# Interface mutations in a minibinder against a DUF306 protein

The target is a DUF306 domain-containing protein from Alphaproteobacteria.

Target sequence: MSEPAFLDVRVLALWRDDRTECPLTLDLRIDAHSRRVISHWETFGACDLSGGKCRPFVLRRDGALDFGMCAAEAWRTDLRSVAIKVGERFTVHWNEHDFGVYEIVKVASLGAKS

Starting binder sequence: SVEARARAVLARRLPGISDEEREEFVEVLAQMTQGQFDQFVEATAEWREEQVLALVRIMVFYKDEPGWIPDILDLAKTVQELIRARQ

Every structure and binding outcome described here is predicted by computation rather than measured.

## 1. R86→H

On a first assessment, R86→H seems neutral for predicted binding. In binder helix 5, R86 forms a salt bridge with target E42 but also lies against the like-charged target R61. Histidine holds no lasting contact, so losing an attraction and a repulsion together may balance out. The starting design remains the incumbent, the best so far.

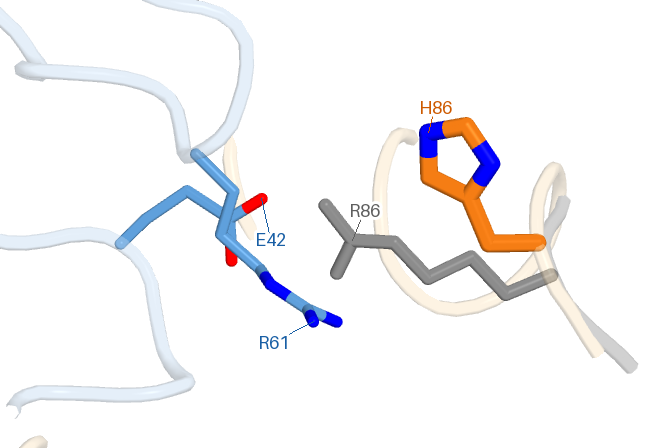
R86→H beside target E42 and R61, with the old side chain in gray, the new one in orange and target residues in blue. Each close-up shows one of several predicted models, with close polar atoms joined by dashes; the discussion ignores those that don't recur across predictions.

## 2. E21→H, W47→L and L75→Y

In predicted binding, E21→H, W47→L and L75→Y make the candidate far inferior to the incumbent. Beforehand, E21 in binder helix 2 touches target G111, loop residue W47 meets target F44, and L75 in helix 5 covers target F44, P56, F57 and V58. The candidate cannot be placed reliably on the target. Tyrosine may overcrowd that nonpolar patch, but no mutation can be blamed individually.

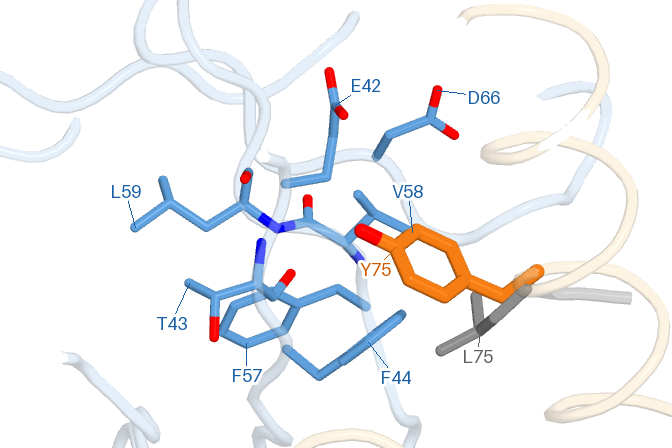
L75→Y, laid onto the incumbent's pose, near target F44, F57 and V58.

## 3. Y62→W

Adding Y62→W is expected to make binding weaker. In binder helix 4, Y62 rests on target C54, R55 and P56 and hydrogen-bonds to the C54 backbone. Tryptophan keeps the packing and reaches target A46, but forfeits the bond. Binder R57 gains a hydrogen bond to the target L110 backbone, without rescuing the candidate. The larger ring may fit this site poorly.

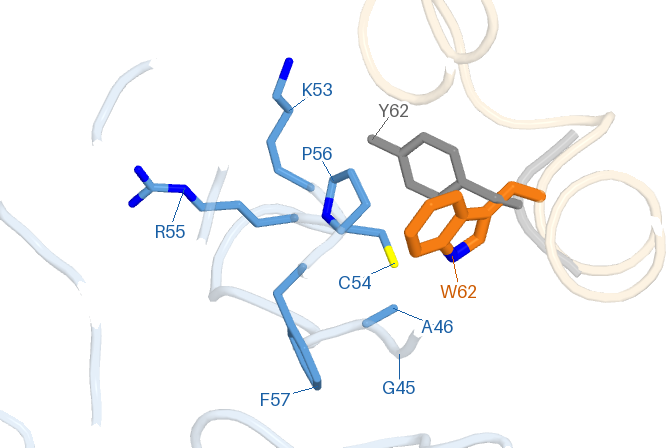
Y62→W among target A46, C54, R55 and P56.

## 4. I58→H

The predicted effect of I58→H on affinity is beneficial. Like isoleucine, histidine at this helix 4 position lies on target F44 and G45, and it adds a hydrogen bond to the G45 backbone, which has no side chain to shield it. That bond plausibly outweighs the packing lost between binder F61 and target A46, and between binder Y62 and target R55. This candidate becomes the incumbent.

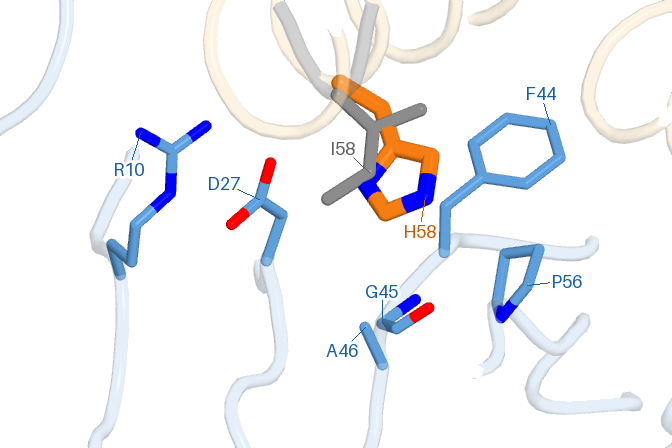
I58→H beside target F44, G45 and A46.

## 5. D74→Y, L75→Y and R86→D

Together, D74→Y, L75→Y and R86→D seem to hurt predicted binding severely. In the incumbent's helix 5, D74 hydrogen-bonds to the target M69 backbone, L75 occupies the patch around target P56, and R86 pairs with target E42. No dependable bound arrangement emerges for the candidate. L75→Y is shared with candidate 2, which casts suspicion on it without isolating its effect.

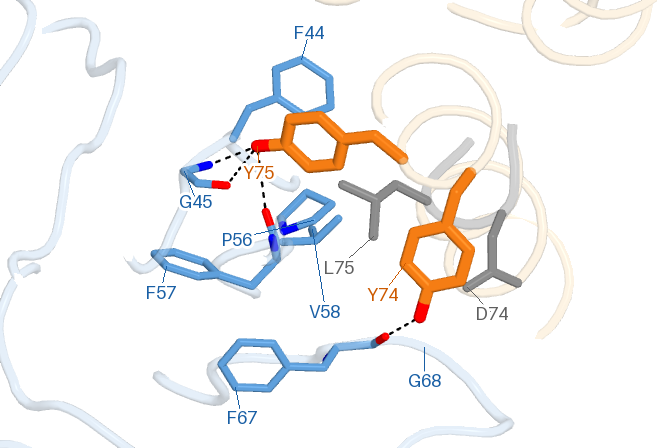
L75→Y and D74→Y near target F44, P56, V58 and G68.

## 6. A54→G

For binding the target, A54→G is predicted to make the candidate superior to the incumbent. The alanine methyl group in binder helix 4 presses on target F44, whereas glycine only grazes the ring. The contacts do not explain the gain, although removing the methyl might let the helix settle more comfortably. G54 is carried forward alongside H58.

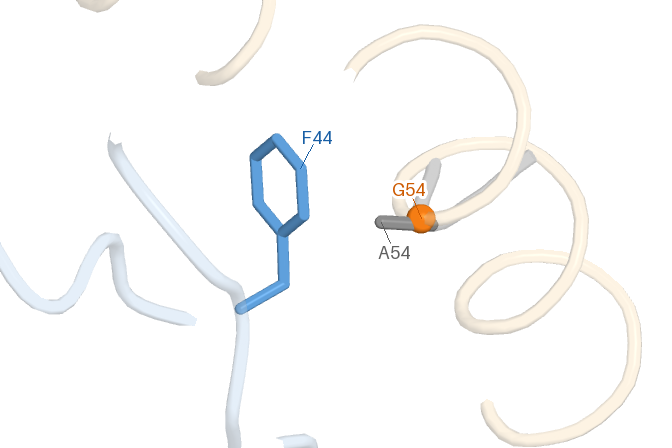
A54→G opposite target F44.

## 7. H58→I, Y62→L and L75→V

Introducing H58→I, Y62→L and L75→V should make modelled binding tighter. Binder I58 gives up the backbone hydrogen bond and contacts target D27, F44 and G45. L62 likewise loses its bond, nestling against target A46, C54 and P56, while the shorter V75 retains only target P56 and V58.

Elsewhere, binder R48 meets target W41, binder E50 forms a salt bridge with target R29, and binder R57 bonds to the target L110 backbone; binder E21 leaves target G111. Compact aliphatic side chains may seat the whole interface better, though the credit cannot be divided. All three mutations enter the incumbent.

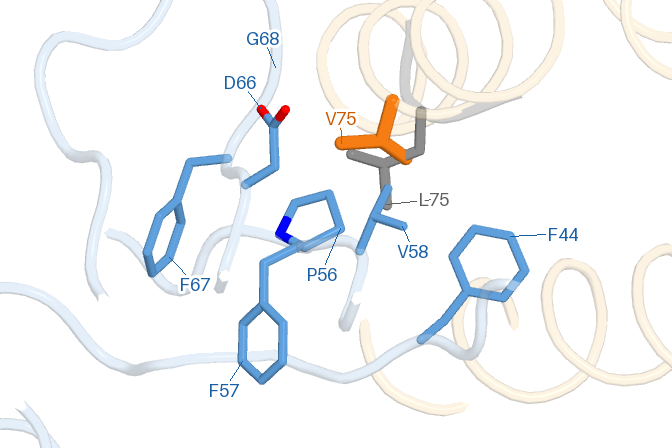
L75→V facing target F44, P56, F57 and V58.

## 8. P66→Q

The expected effect of P66→Q on affinity is detrimental. Either residue in this binder loop merely brushes target K53. However, binder R57 and E65 lose their hydrogen bonds to the backbones of target L110 and C54, respectively, and binder L62 leaves target A46. Proline's rigidity probably helps position its neighbours, and it is retained.

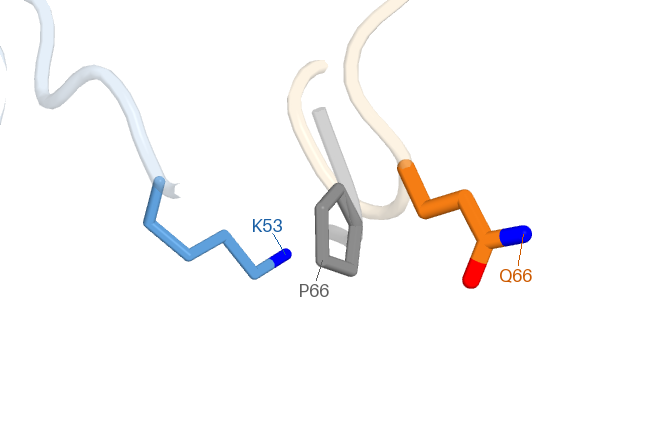
P66→Q near target K53.

## 9. V75→N

At first sight, V75→N leaves predicted binding unchanged. Asparagine keeps valine's contacts with target P56 and V58 and adds target F57, while binder L62 slips from target A46 and binder K77 and E81 from target M69. Position 75 apparently tolerates a small polar side chain. The incumbent keeps valine.

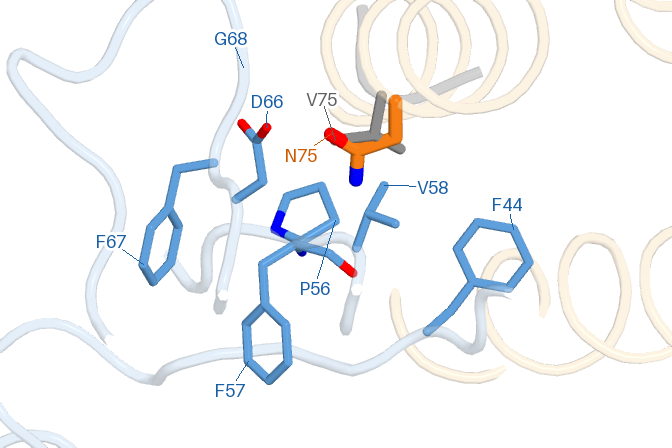
V75→N against target P56, F57 and V58.

## 10. V79→H

In modelled binding, V79→H makes the candidate inferior to the incumbent. V79 in binder helix 5 fits among target E42, F44 and V58; histidine loses F44. Although binder T78 gains contact with target G68, the salt bridge to target R29 disappears, and binder V75 and K77 part from target V58 and M69, respectively. A larger, more polar ring presumably disturbs this snug fit.

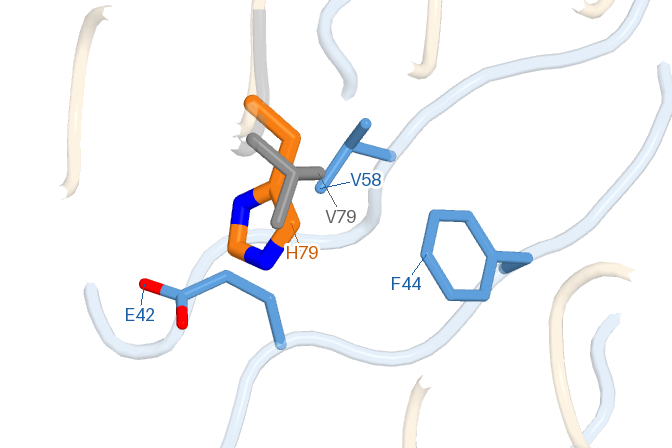
V79→H among target E42, F44 and V58.

## 11. Q51→V, L55→I and V75→L

Adding Q51→V, L55→I and V75→L should make no difference to computed binding. In binder helix 4, V51 trades a hydrogen bond to target E42 for contact with target F44, and I55 stays on that same ring. L75 regains target F44 and F57. Binder I58 and L62 lose target D27 and A46, respectively, perhaps offsetting the added packing. The incumbent stands.

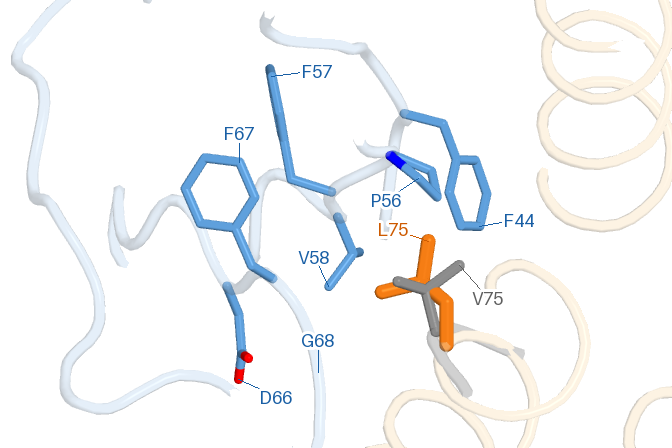
V75→L beside target F44, P56, F57 and V58.

## 12. G54→S

No effect on affinity is expected from G54→S. Where glycine scarcely reaches the target, serine hydrogen-bonds to target T43 and the F44 backbone. Binder E50 also gains packing on target R29, and binder Q51 a bond to the target E42 backbone. These bonds may only repay the cost of removing water from polar groups. Glycine stays.

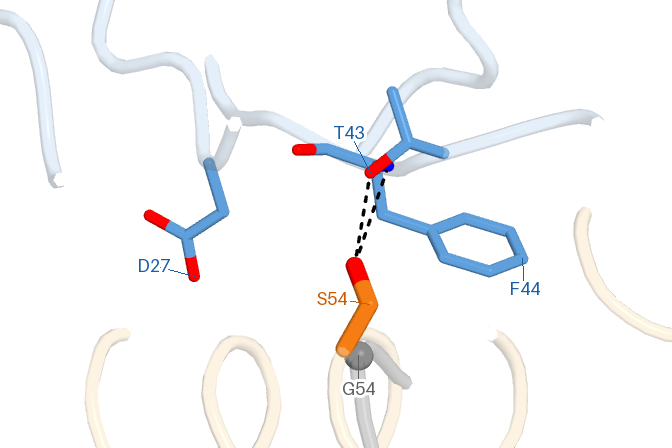
G54→S near target D27, T43 and F44.

## 13. I72→V

I72→V seems neutral for modelled binding. Both side chains reach target P56 from binder helix 5, suggesting that isoleucine's extra carbon is dispensable. Binder L62 loses target A46 and binder E81 loses target M69 at no evident cost. The mutation is not carried forward.

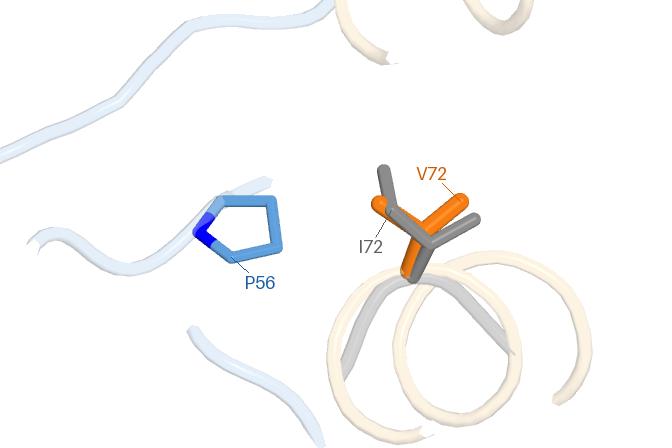
I72→V beside target P56.

## 14. E81→R

In predicted binding, E81→R puts the candidate on par with the incumbent. Either residue leans on target M69 from binder helix 5, although binder K77 now loses that contact. Tolerance of the charge reversal suggests that charge matters little beside this neutral methionine. E81 is kept.

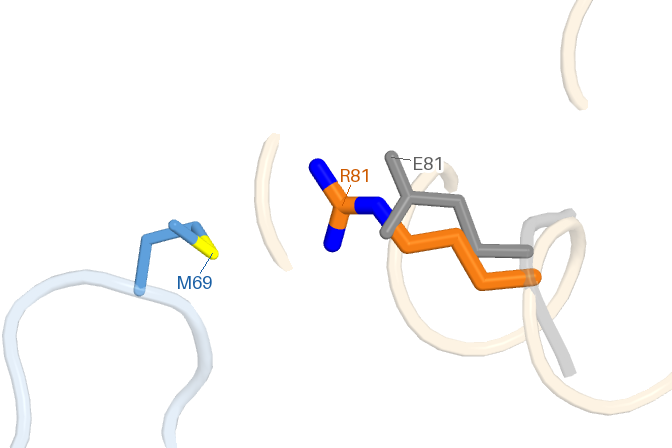
E81→R alongside target M69.

## 15. Q51→V

Introducing Q51→V alone should leave predicted binding no different. Valine preserves contact with target W41 and adds target F44, but cannot hydrogen-bond to target E42. Binder E50 and R57 also lose their polar links to target R29 and L110, respectively. Packing against the aromatic rings plausibly compensates, and the incumbent is unchanged.

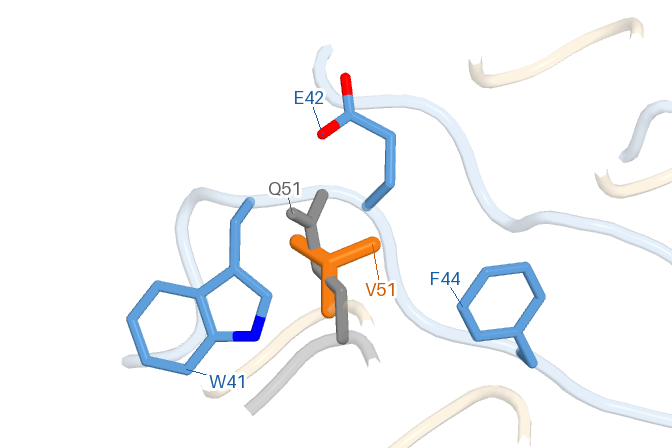
Q51→V among target W41, E42 and F44.

## 16. D71→L

The computed effect of D71→L on affinity is negligible. D71 in binder helix 5 forms salt bridges with target K53 and R55 and touches target P56. Leucine instead lies along R55 and P56, while binder L62 leaves target A46. Nonpolar contact may be worth about as much as charge pairing here. D71 remains.

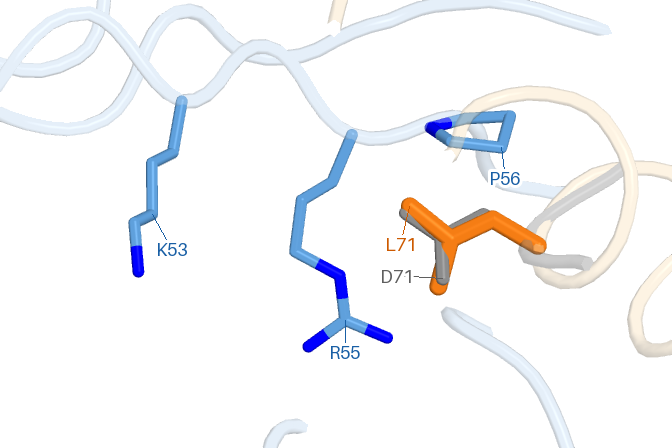
D71→L near target K53, R55 and P56.

## 17. I58→F, F61→Q and L62→Y

Together, I58→F, F61→Q and L62→Y seem to hurt predicted binding greatly. In binder helix 4, F58 leaves target D27 and extends to target A46 and P56. Q61 hydrogen-bonds to target R10 but surrenders phenylalanine's contacts with target T25 and A46, and Y62 loses target P56. Binder R48, E50 and E65 also lose interactions. Redistributing bulk may unseat the helix, though no single cause is isolated.

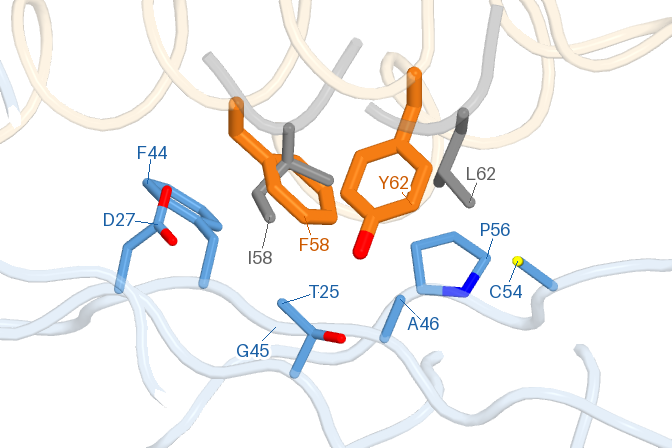
I58→F and L62→Y near target D27, F44, A46, C54 and P56.

## 18. R48→G, E50→F and L82→V

For binding the target, R48→G, E50→F and L82→V are predicted to make the candidate inferior to the incumbent. Binder loop residue 48 releases target W41. F50 in helix 4 contacts target R29, W41 and T43 but cannot form the salt bridge, and V82 in helix 5 keeps target R60 while losing target E42. Binder Q51, I58 and K77 lose interactions too. The new aromatic packing apparently cannot cover the combined losses.

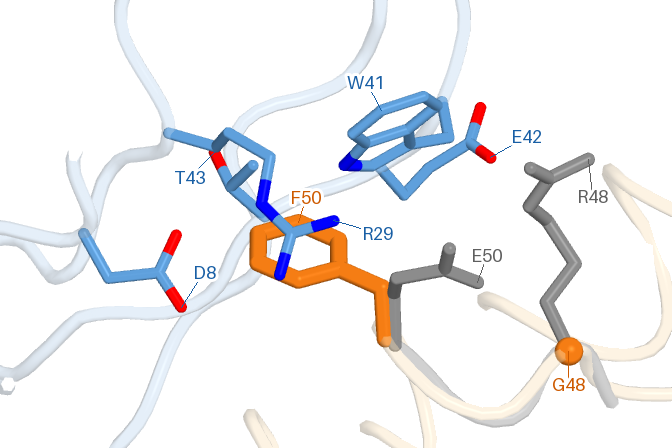
E50→F and R48→G near target R29, W41 and T43.

## The best design and what the target favors

The best design is candidate 7, predicted to bind far better than the start. It differs by A54→G, Y62→L and L75→V, position 58 having returned to isoleucine.

Final binder sequence: SVEARARAVLARRLPGISDEEREEFVEVLAQMTQGQFDQFVEATAEWREEQVLGLVRIMVFLKDEPGWIPDILDVAKTVQELIRARQ

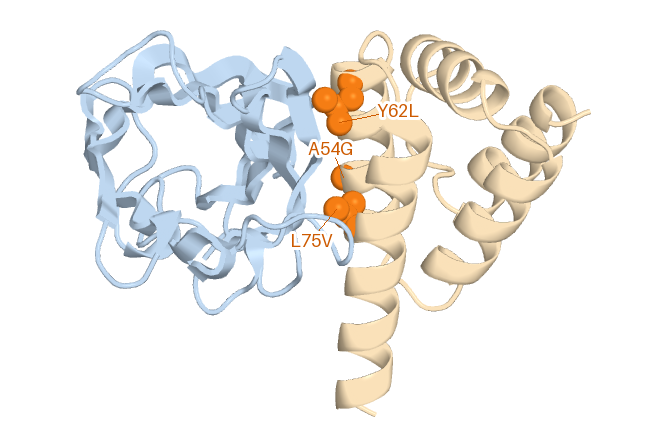
The final complex, with the target in pale blue, the binder in pale orange and side chains that differ from the start as orange spheres.

The predictions favor a largely nonpolar face on binder helices 4 and 5, where L55, I58, L62, V75 and V79 cover the target surface around F44, A46, P56 and V58, and binder F61 spans target R10, T25 and A46. Glycine or serine suits binder position 54, isoleucine or histidine can serve at 58, and valine, asparagine or leucine at 75. Proline is preferred to glutamine at 66, despite little direct contact.

Around this core, the best design pairs binder E50 with target R29 and binder R57 with target D8, although neither residue is tested alone. Binder positions 51, 71, 72, 81 and 86 accept the substitutions tried, and extra hydrogen bonds do not guarantee a predicted gain.

The predictions disfavor tryptophan at 62 and histidine at 79. With less certainty, because they appear only in combinations, they also disfavor tyrosine at 75, phenylalanine at 58 and glutamine at 61. Overall, they favor keeping F61 and surrounding it with compact side chains over adding bulky rings to the core.